The target was a DUF7344 domain-containing protein from Haloterrigena, and the sequence used may represent a single domain of it. Its binding site was largely helical and rich in arginine and histidine, with a few small or nonpolar side chains among them.

Target sequence: MTNEGVSQDVALRLLSHAYRRALLECLDRHDAPVSLADAAADVARKCKGKPAPDISDAEIERINLSLHHSHVPRLSARDAVAYDRDRKTVTLTERGERVIAVHDRVSAD

The starting design was an 88-residue minibinder: STPGDRKFDDAEREARRVARDALNAANLSPRQRKEIEHQAKILLDFIEEVHKDSKDDEDDDEWENPFGITMKGHRAISRKIRAIARAR

All structures and outcomes described here were predicted by computation, and none was measured. Each candidate was made by editing the best design so far, the incumbent, and was ranked against it.

The starting binder met the target with its second and third helices and the loop between them. Its acidic residues D45, D53, D57, D60 and E62 formed salt bridges with target arginines, while E49 hydrogen-bonded to target S66 and H71. Nonpolar contacts came from binder residues such as I42, F46 and I77.

## Candidate 1: S54E, E58Y, G73Y

With S54E in helix 2, E58Y in the loop and G73Y in helix 3, the design ranked worse than the start, which remained the incumbent. Binder S54 had grazed target R74, G73 had grazed target H69, and E58 had no regular partner. The variant could not be placed reliably on the target. A tyrosine in place of glycine may have crowded the interface, but the edits were not tested separately.

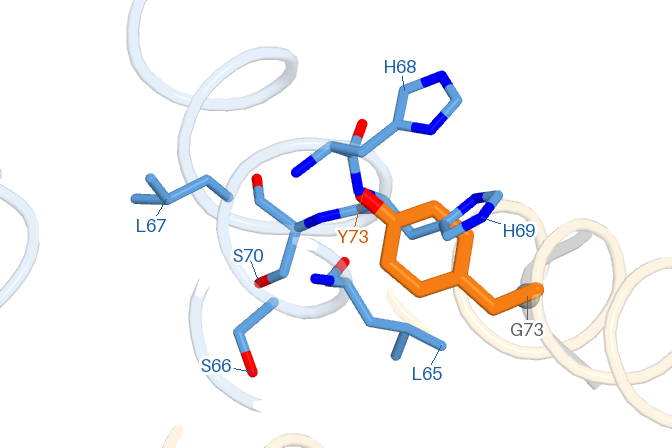
G73Y, with the variant overlaid on the earlier pose, showing the old residue in gray, the new side chain in orange and target L65, S66, H68, H69 and S70 in blue. Throughout, dashed lines are the polar contacts of just the one model drawn; the description keeps to bonds found in a majority of the models.

## Candidate 2: D61E

D61E, which lengthened an acidic side chain in helix 3, ranked better and was carried forward. Neither residue made a lasting contact with the target, and neighboring binder E62 lost its salt bridge to target R78. The contacts did not explain the gain.

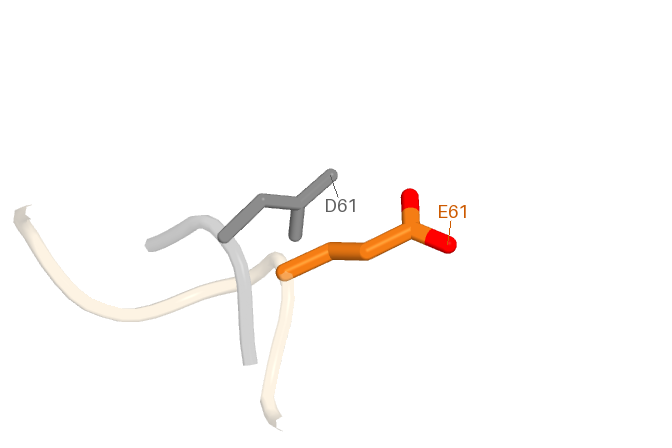
D61E, with no target residue near enough to be drawn.

## Candidate 3: H38K, D57I, I69P

The combination of H38K in helix 2, D57I in the loop and I69P in helix 3 ranked better and became the incumbent. Binder K38 still lay against target A58 but gave up the histidine's hydrogen bond to target E61. I57 packed against target R74 where the aspartate had formed a salt bridge, and the proline shifted the packing at position 69 from target S70 and R74 to H69 and P73.

Elsewhere, binder I42 gained contact with target R62 and lost L65, binder F46 reached target S66, and binder D53 added a backbone hydrogen bond with target R74. Binder D45 lost its salt bridge to target R62. A closer fit may have outweighed the lost ion pairs, though no single edit could be credited.

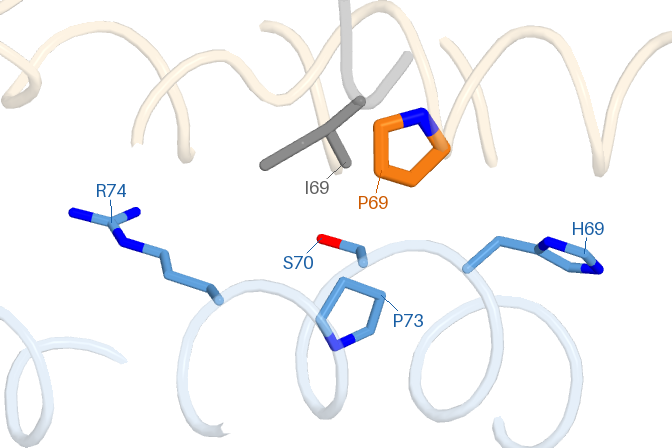
I69P beside target H69, S70, P73 and R74.

## Candidate 4: P66F

P66F, in helix 3, ranked far better and was kept. The proline had made no consistent contact, whereas the phenylalanine brushed target S70 and R74. Binder D45 also gained a backbone hydrogen bond with target R62. These were small changes for so large a gain, so the ring, or the removal of proline's backbone constraint, may also have helped the binder's own structure.

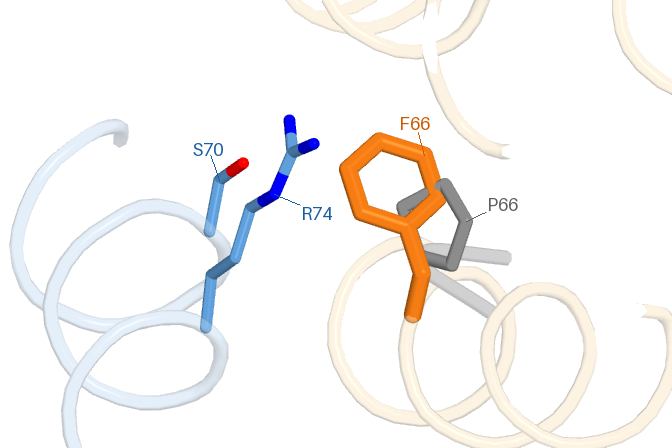
P66F with target S70 and R74.

## Candidate 5: K38H, F46N, I57Y

Reverting K38H alongside F46N in helix 2 and I57Y in the loop gave a far worse rank. In the incumbent, K38 had rested on target A58, I57 on target R74, and F46 across target L65, S66 and H69. No dependable arrangement of the complex emerged after the edits. Exchanging that broad ring for a small polar amide was a plausible cause, although it was not isolated.

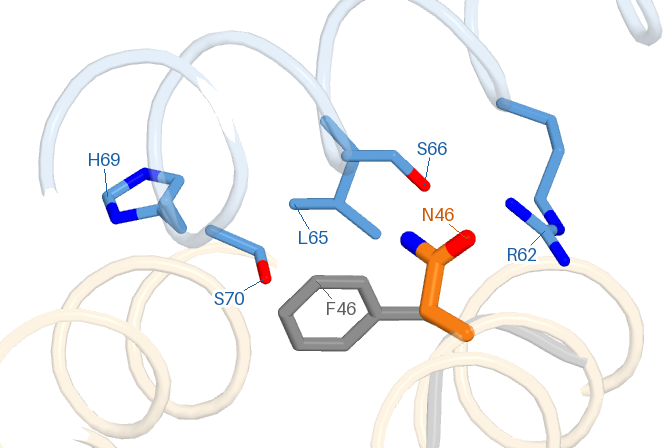
F46N, overlaid on the earlier pose, with target R62, L65, S66, H69 and S70.

## Candidate 6: S78A

The helix 3 edit S78A ranked far worse. The serine had no persistent contact with the target, yet without its hydroxyl the binder's position became uncertain. It may have had a role within the binder, since the interface offered no explanation.

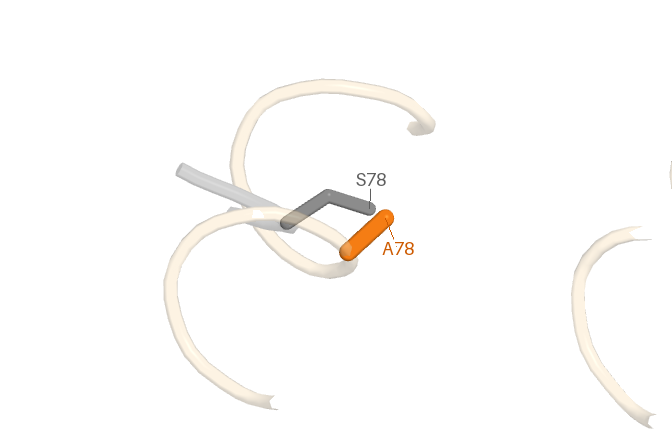
S78A, with no target residue within drawing range.

## Candidate 7: D45Q

With D45Q in helix 2, the design ranked far worse. The aspartate had packed against target R62 and shared a backbone hydrogen bond with it. Glutamine still packed and hydrogen-bonded there, but binder E49, one turn along the helix, lost its hydrogen bond to target H71. A longer, neutral side chain probably suited the arginine less well and may have disturbed the adjacent polar network.

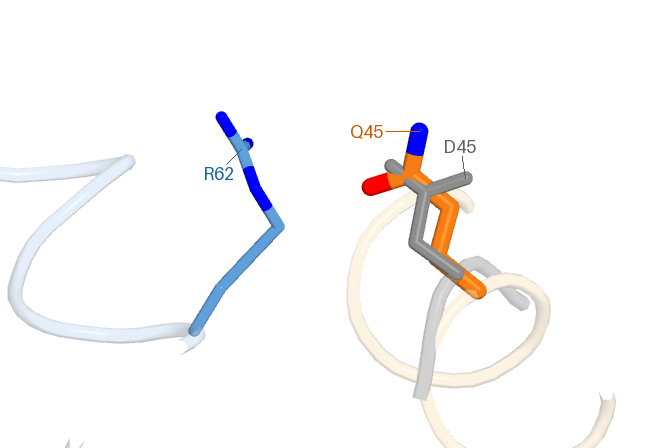
D45Q next to target R62.

## Candidate 8: I42Y

I42Y, in helix 2, ranked far worse than the incumbent. The isoleucine had fitted against target E61 and R62, whose side chains offer nonpolar stems beneath their charged tips. With tyrosine, the prediction settled on no clear binding mode, suggesting that the space suited a compact aliphatic group better than a long aromatic one.

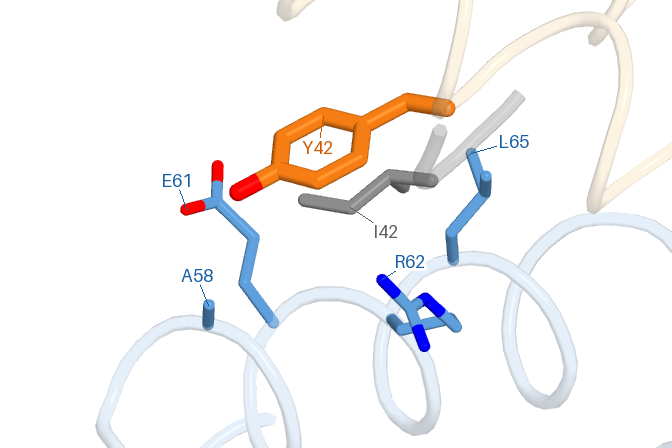
I42Y among target A58, E61, R62 and L65.

## Candidate 9: T70F

Introducing T70F into helix 3 made the design rank better, and the edit was retained. Both threonine and phenylalanine formed a hydrogen bond from their main chain to that of target H69. With that contact unchanged, the reason for the improvement was not apparent at the interface.

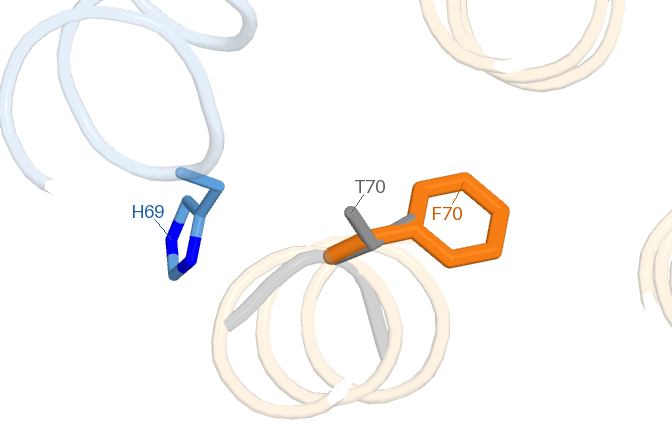
T70F beside target H69.

## Candidate 10: D53W

D53W, in helix 2, ranked far worse. The aspartate had formed salt bridges with target R20 and R74, shared a backbone hydrogen bond with R74 and lain against target H17. The tryptophan variant had no trustworthy placement. Its bulky, neutral ring could not pair with the arginines as a carboxylate did, and both size and charge probably counted.

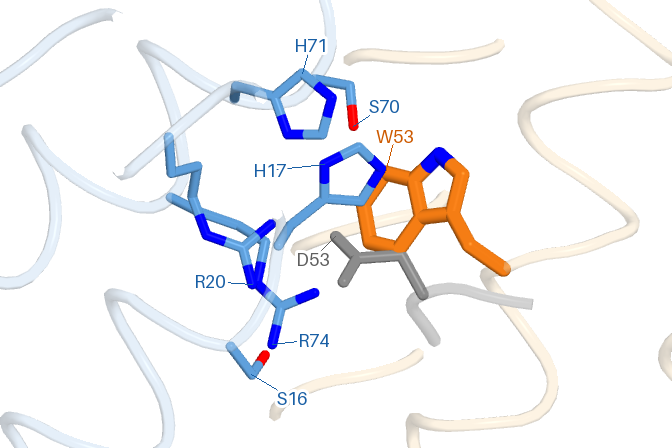
D53W with target H17, R20, H71 and R74.

## Candidate 11: E49Q

The acid-to-amide edit E49Q in helix 2 ranked far worse. The glutamate had hydrogen-bonded to target H17, S66 and H71, packed against H17, Y19 and R62, and formed a salt bridge with R62. Glutamine sustained none of this. Binder I42, D45 and D53 also lost some packing, and binder K41 came close to the similarly charged target R62. Because glutamine is nearly the same size, the result pointed to the carboxylate's charge and hydrogen-bond acceptors.

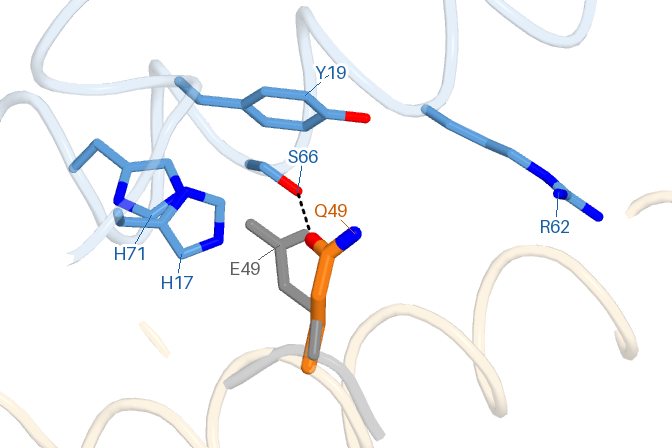
E49Q among target H17, Y19, R62, S66 and H71.

## Candidate 12: D45N, D53E, E58D

Together, D45N and D53E in helix 2 and E58D in the loop ranked worse. Binder N45 kept its packing against target R62, and E53 kept the salt bridges to target R20 and R74 while adding contact with H71, but each position lost its backbone hydrogen bond. Binder E49 also parted from target H17 and Y19. New salt bridges, from binder D58 to target R13 and binder K38 to target E61, apparently did not make up for these losses at the center of the site.

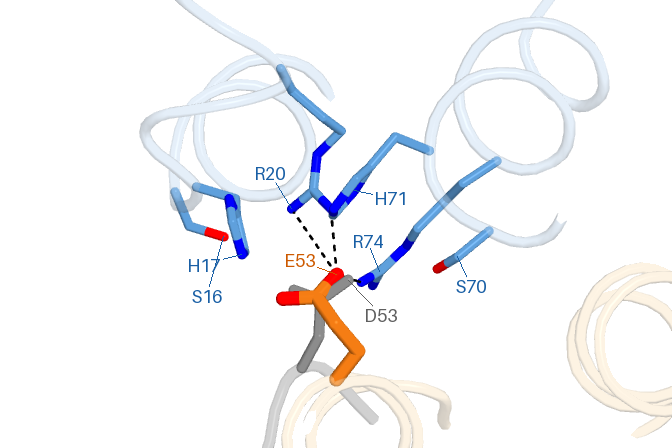
D53E with target H17, R20, H71 and R74.

## Candidate 13: E62Q, F70I, K72G

The helix 3 edits E62Q, F70I and K72G left the rank about the same, and the incumbent stayed. Binder Q62 made a hydrogen bond to target R78 in place of salt bridges to R74 and R78. Binder I70 preserved the main-chain bond to target H69, which G72 skimmed just as the lysine had. Binder I42 lost contact with target A58. The edited positions seemed tolerant, unless opposing effects had canceled.

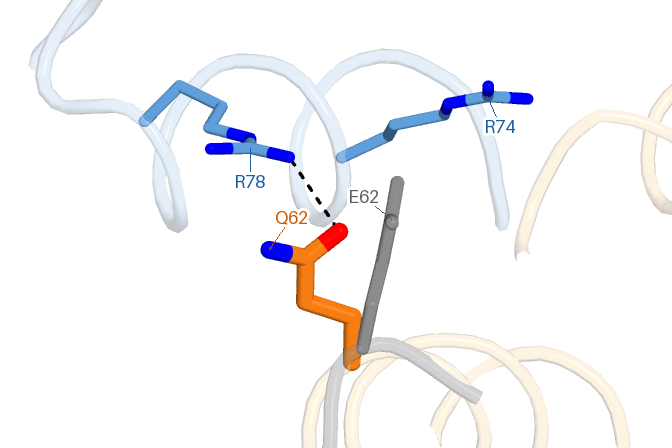
E62Q near target R74 and R78.

## Candidate 14: D56Y, E58H, G73D

A candidate carrying D56Y in helix 2, E58H in the loop and G73D in helix 3 ranked far worse. Binder D56 had formed a salt bridge with target R74 and leaned on target R13, which E58 touched lightly. Binder G73 had shared a backbone hydrogen bond with target H69. The new complex was too uncertain for contacts to be assigned. Removing acids near the arginines or adding a side chain at the glycine could each have been responsible.

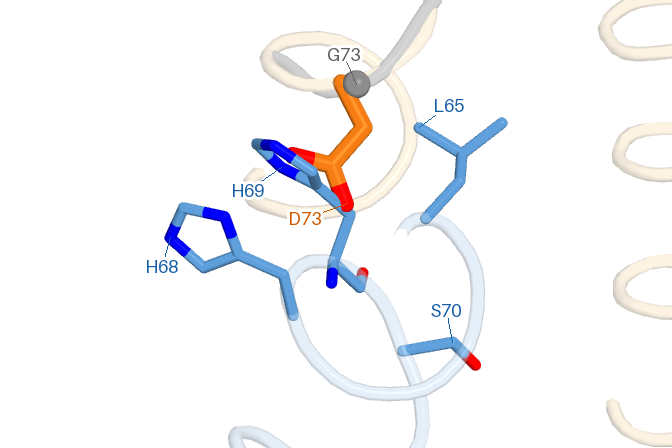
G73D, overlaid on the earlier pose, with target L65, H68, H69 and S70.

## Candidate 15: F46Y, D53E, D56H

F46Y, D53E and D56H, all in helix 2, ranked far worse. Binder Y46 covered target L65, S66 and H69 as phenylalanine had. Binder E53 retained its salt bridges but lost the backbone hydrogen bond with target R74, and both it and E49 stopped packing against target H17. Binder H56 only grazed target R74, without the salt bridge or the contact with target R13. The losses thus implicated the aspartate replacements, without separating them.

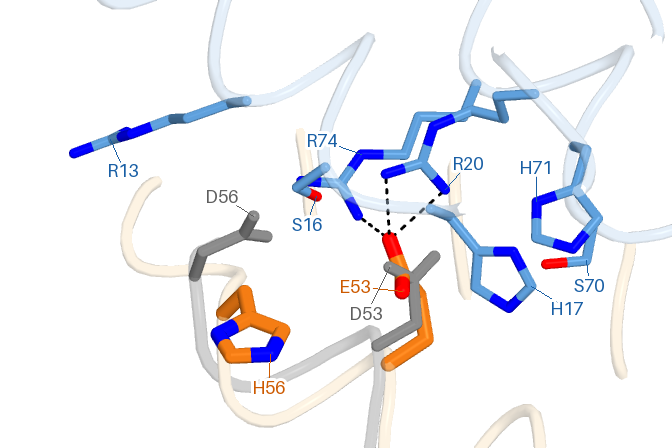
D53E and D56H with target R13, H17, R20, H71 and R74.

## Candidate 16: E49R

Reversing a charge in helix 2 with E49R ranked far worse. Arginine kept none of the glutamate's contacts with target H17, Y19, R62, S66 and H71, and binder I42 slipped away from target A58. As with glutamine, the missing carboxylate was the likely cause, perhaps compounded here by repulsion from target R62.

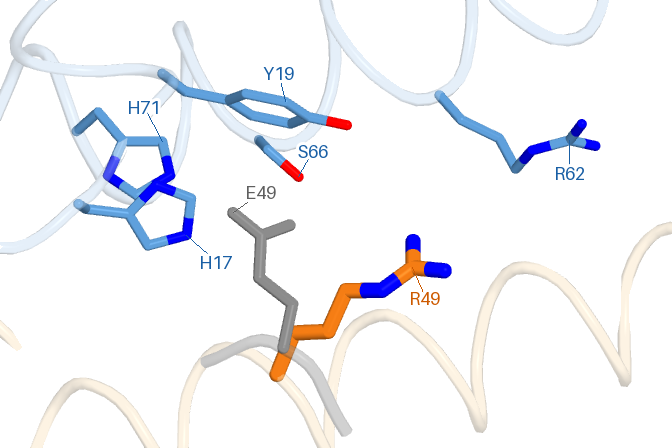
E49R among target H17, Y19, R62, S66 and H71.

## Candidate 17: F66A

F66A, in helix 3, ranked worse. Alanine lost the ring's light contact with target S70 and R74, and binder I42 no longer reached target A58. Since phenylalanine outranked both proline and alanine, its advantage probably came partly from the large side chain itself, beyond any benefit of removing proline.

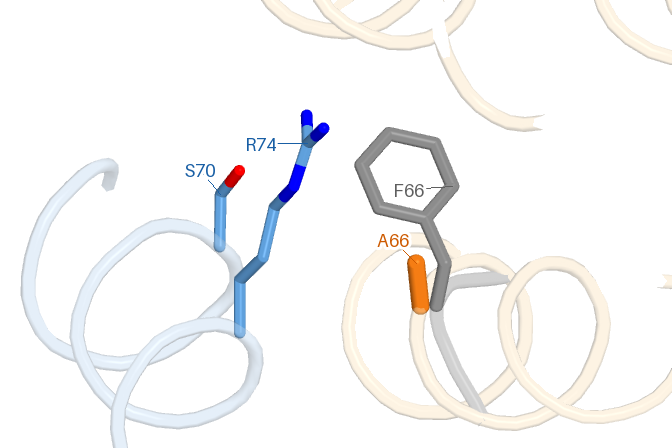
F66A with target S70 and R74.

## Candidate 18: D53Y

With D53Y in helix 2, the rank was far worse. Tyrosine preserved the packing against target H17 and the backbone hydrogen bond with target R74, but the salt bridges to R20 and R74 disappeared. Binder E49 also lost its hydrogen bonds to target H17 and H71. Taken with the tryptophan and glutamate variants, this suggested that position 53 favored both negative charge and a short side chain, though glutamate was never tried alone.

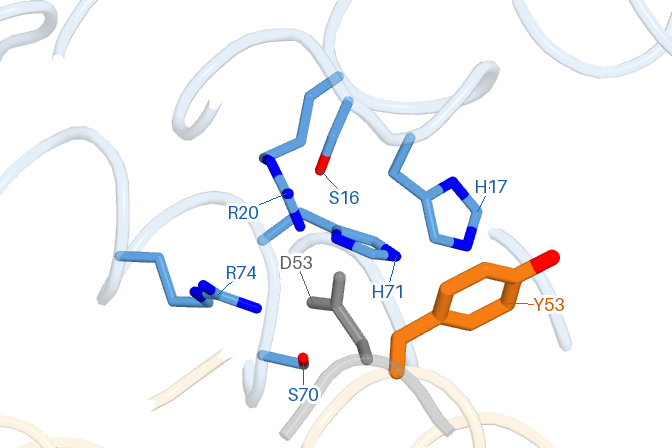
D53Y with target H17, R20, H71 and R74.

## Candidate 19: F46Y

On its own, F46Y in helix 2 ranked about level with the incumbent and was not adopted. Either ring lay across target L65, S66 and H69, although with tyrosine, binder P69 lost a backbone hydrogen bond to target H69. The added hydroxyl appeared to be tolerated, strengthening the inference that candidate 15 had suffered from D53E, D56H or both.

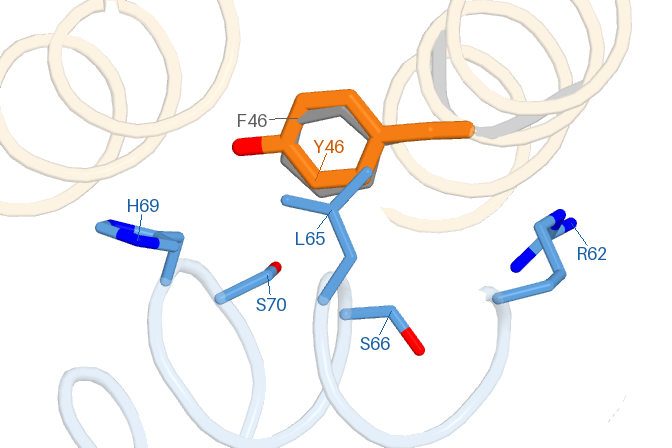
F46Y with target R62, L65, S66, H69 and S70.

## The resulting design

Candidate 9 was the best overall and ranked far better than the start. It carried H38K, D57I, D61E, P66F, I69P and T70F, and its interface was predicted with confidence.

Final sequence: STPGDRKFDDAEREARRVARDALNAANLSPRQRKEIEKQAKILLDFIEEVHKDSKDIEDDEEWENFFGPFMKGHRAISRKIRAIARAR

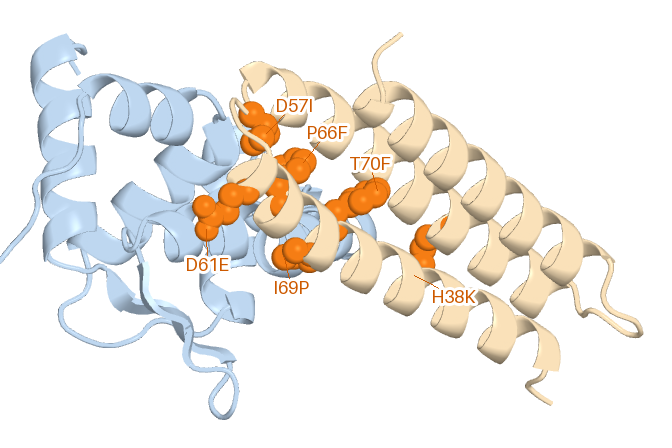
The whole final complex, with the target in pale blue, the binder in pale orange and the side chains that differ from the start as orange spheres.

The predictions favored a row of acids along binder helix 2, facing the target's arginines and histidines. The clearest preferences were for glutamate at 49, engaging target H17, R62, S66 and H71, and aspartate at 53, bridging target R20 and R74. Aspartate was also favored at 45, beside target R62, and less certainly at 56, beside target R74. On the same helix, packing was best served by a compact aliphatic residue at 42 and by phenylalanine or tyrosine at 46.

In binder helix 3, the predictions favored phenylalanine at 66 and a close approach to target H69, with backbone hydrogen bonds from P69, F70 and G73. Binder I77 covered target L65, while binder Q39 and K80 engaged target E61. Glutamate at binder position 61 and serine at 78 were preferred for reasons the contacts did not reveal, and K38, I57 and P69 were supported only as a group.

The changes to avoid, by these predictions, were neutralizing, reversing or enlarging the helix 2 acids at the interface, placing a bulky ring at 42, and removing the ring at 66 or the hydroxyl at 78. Combined edits also cautioned against a small polar residue at 46 and against adding a side chain at G73.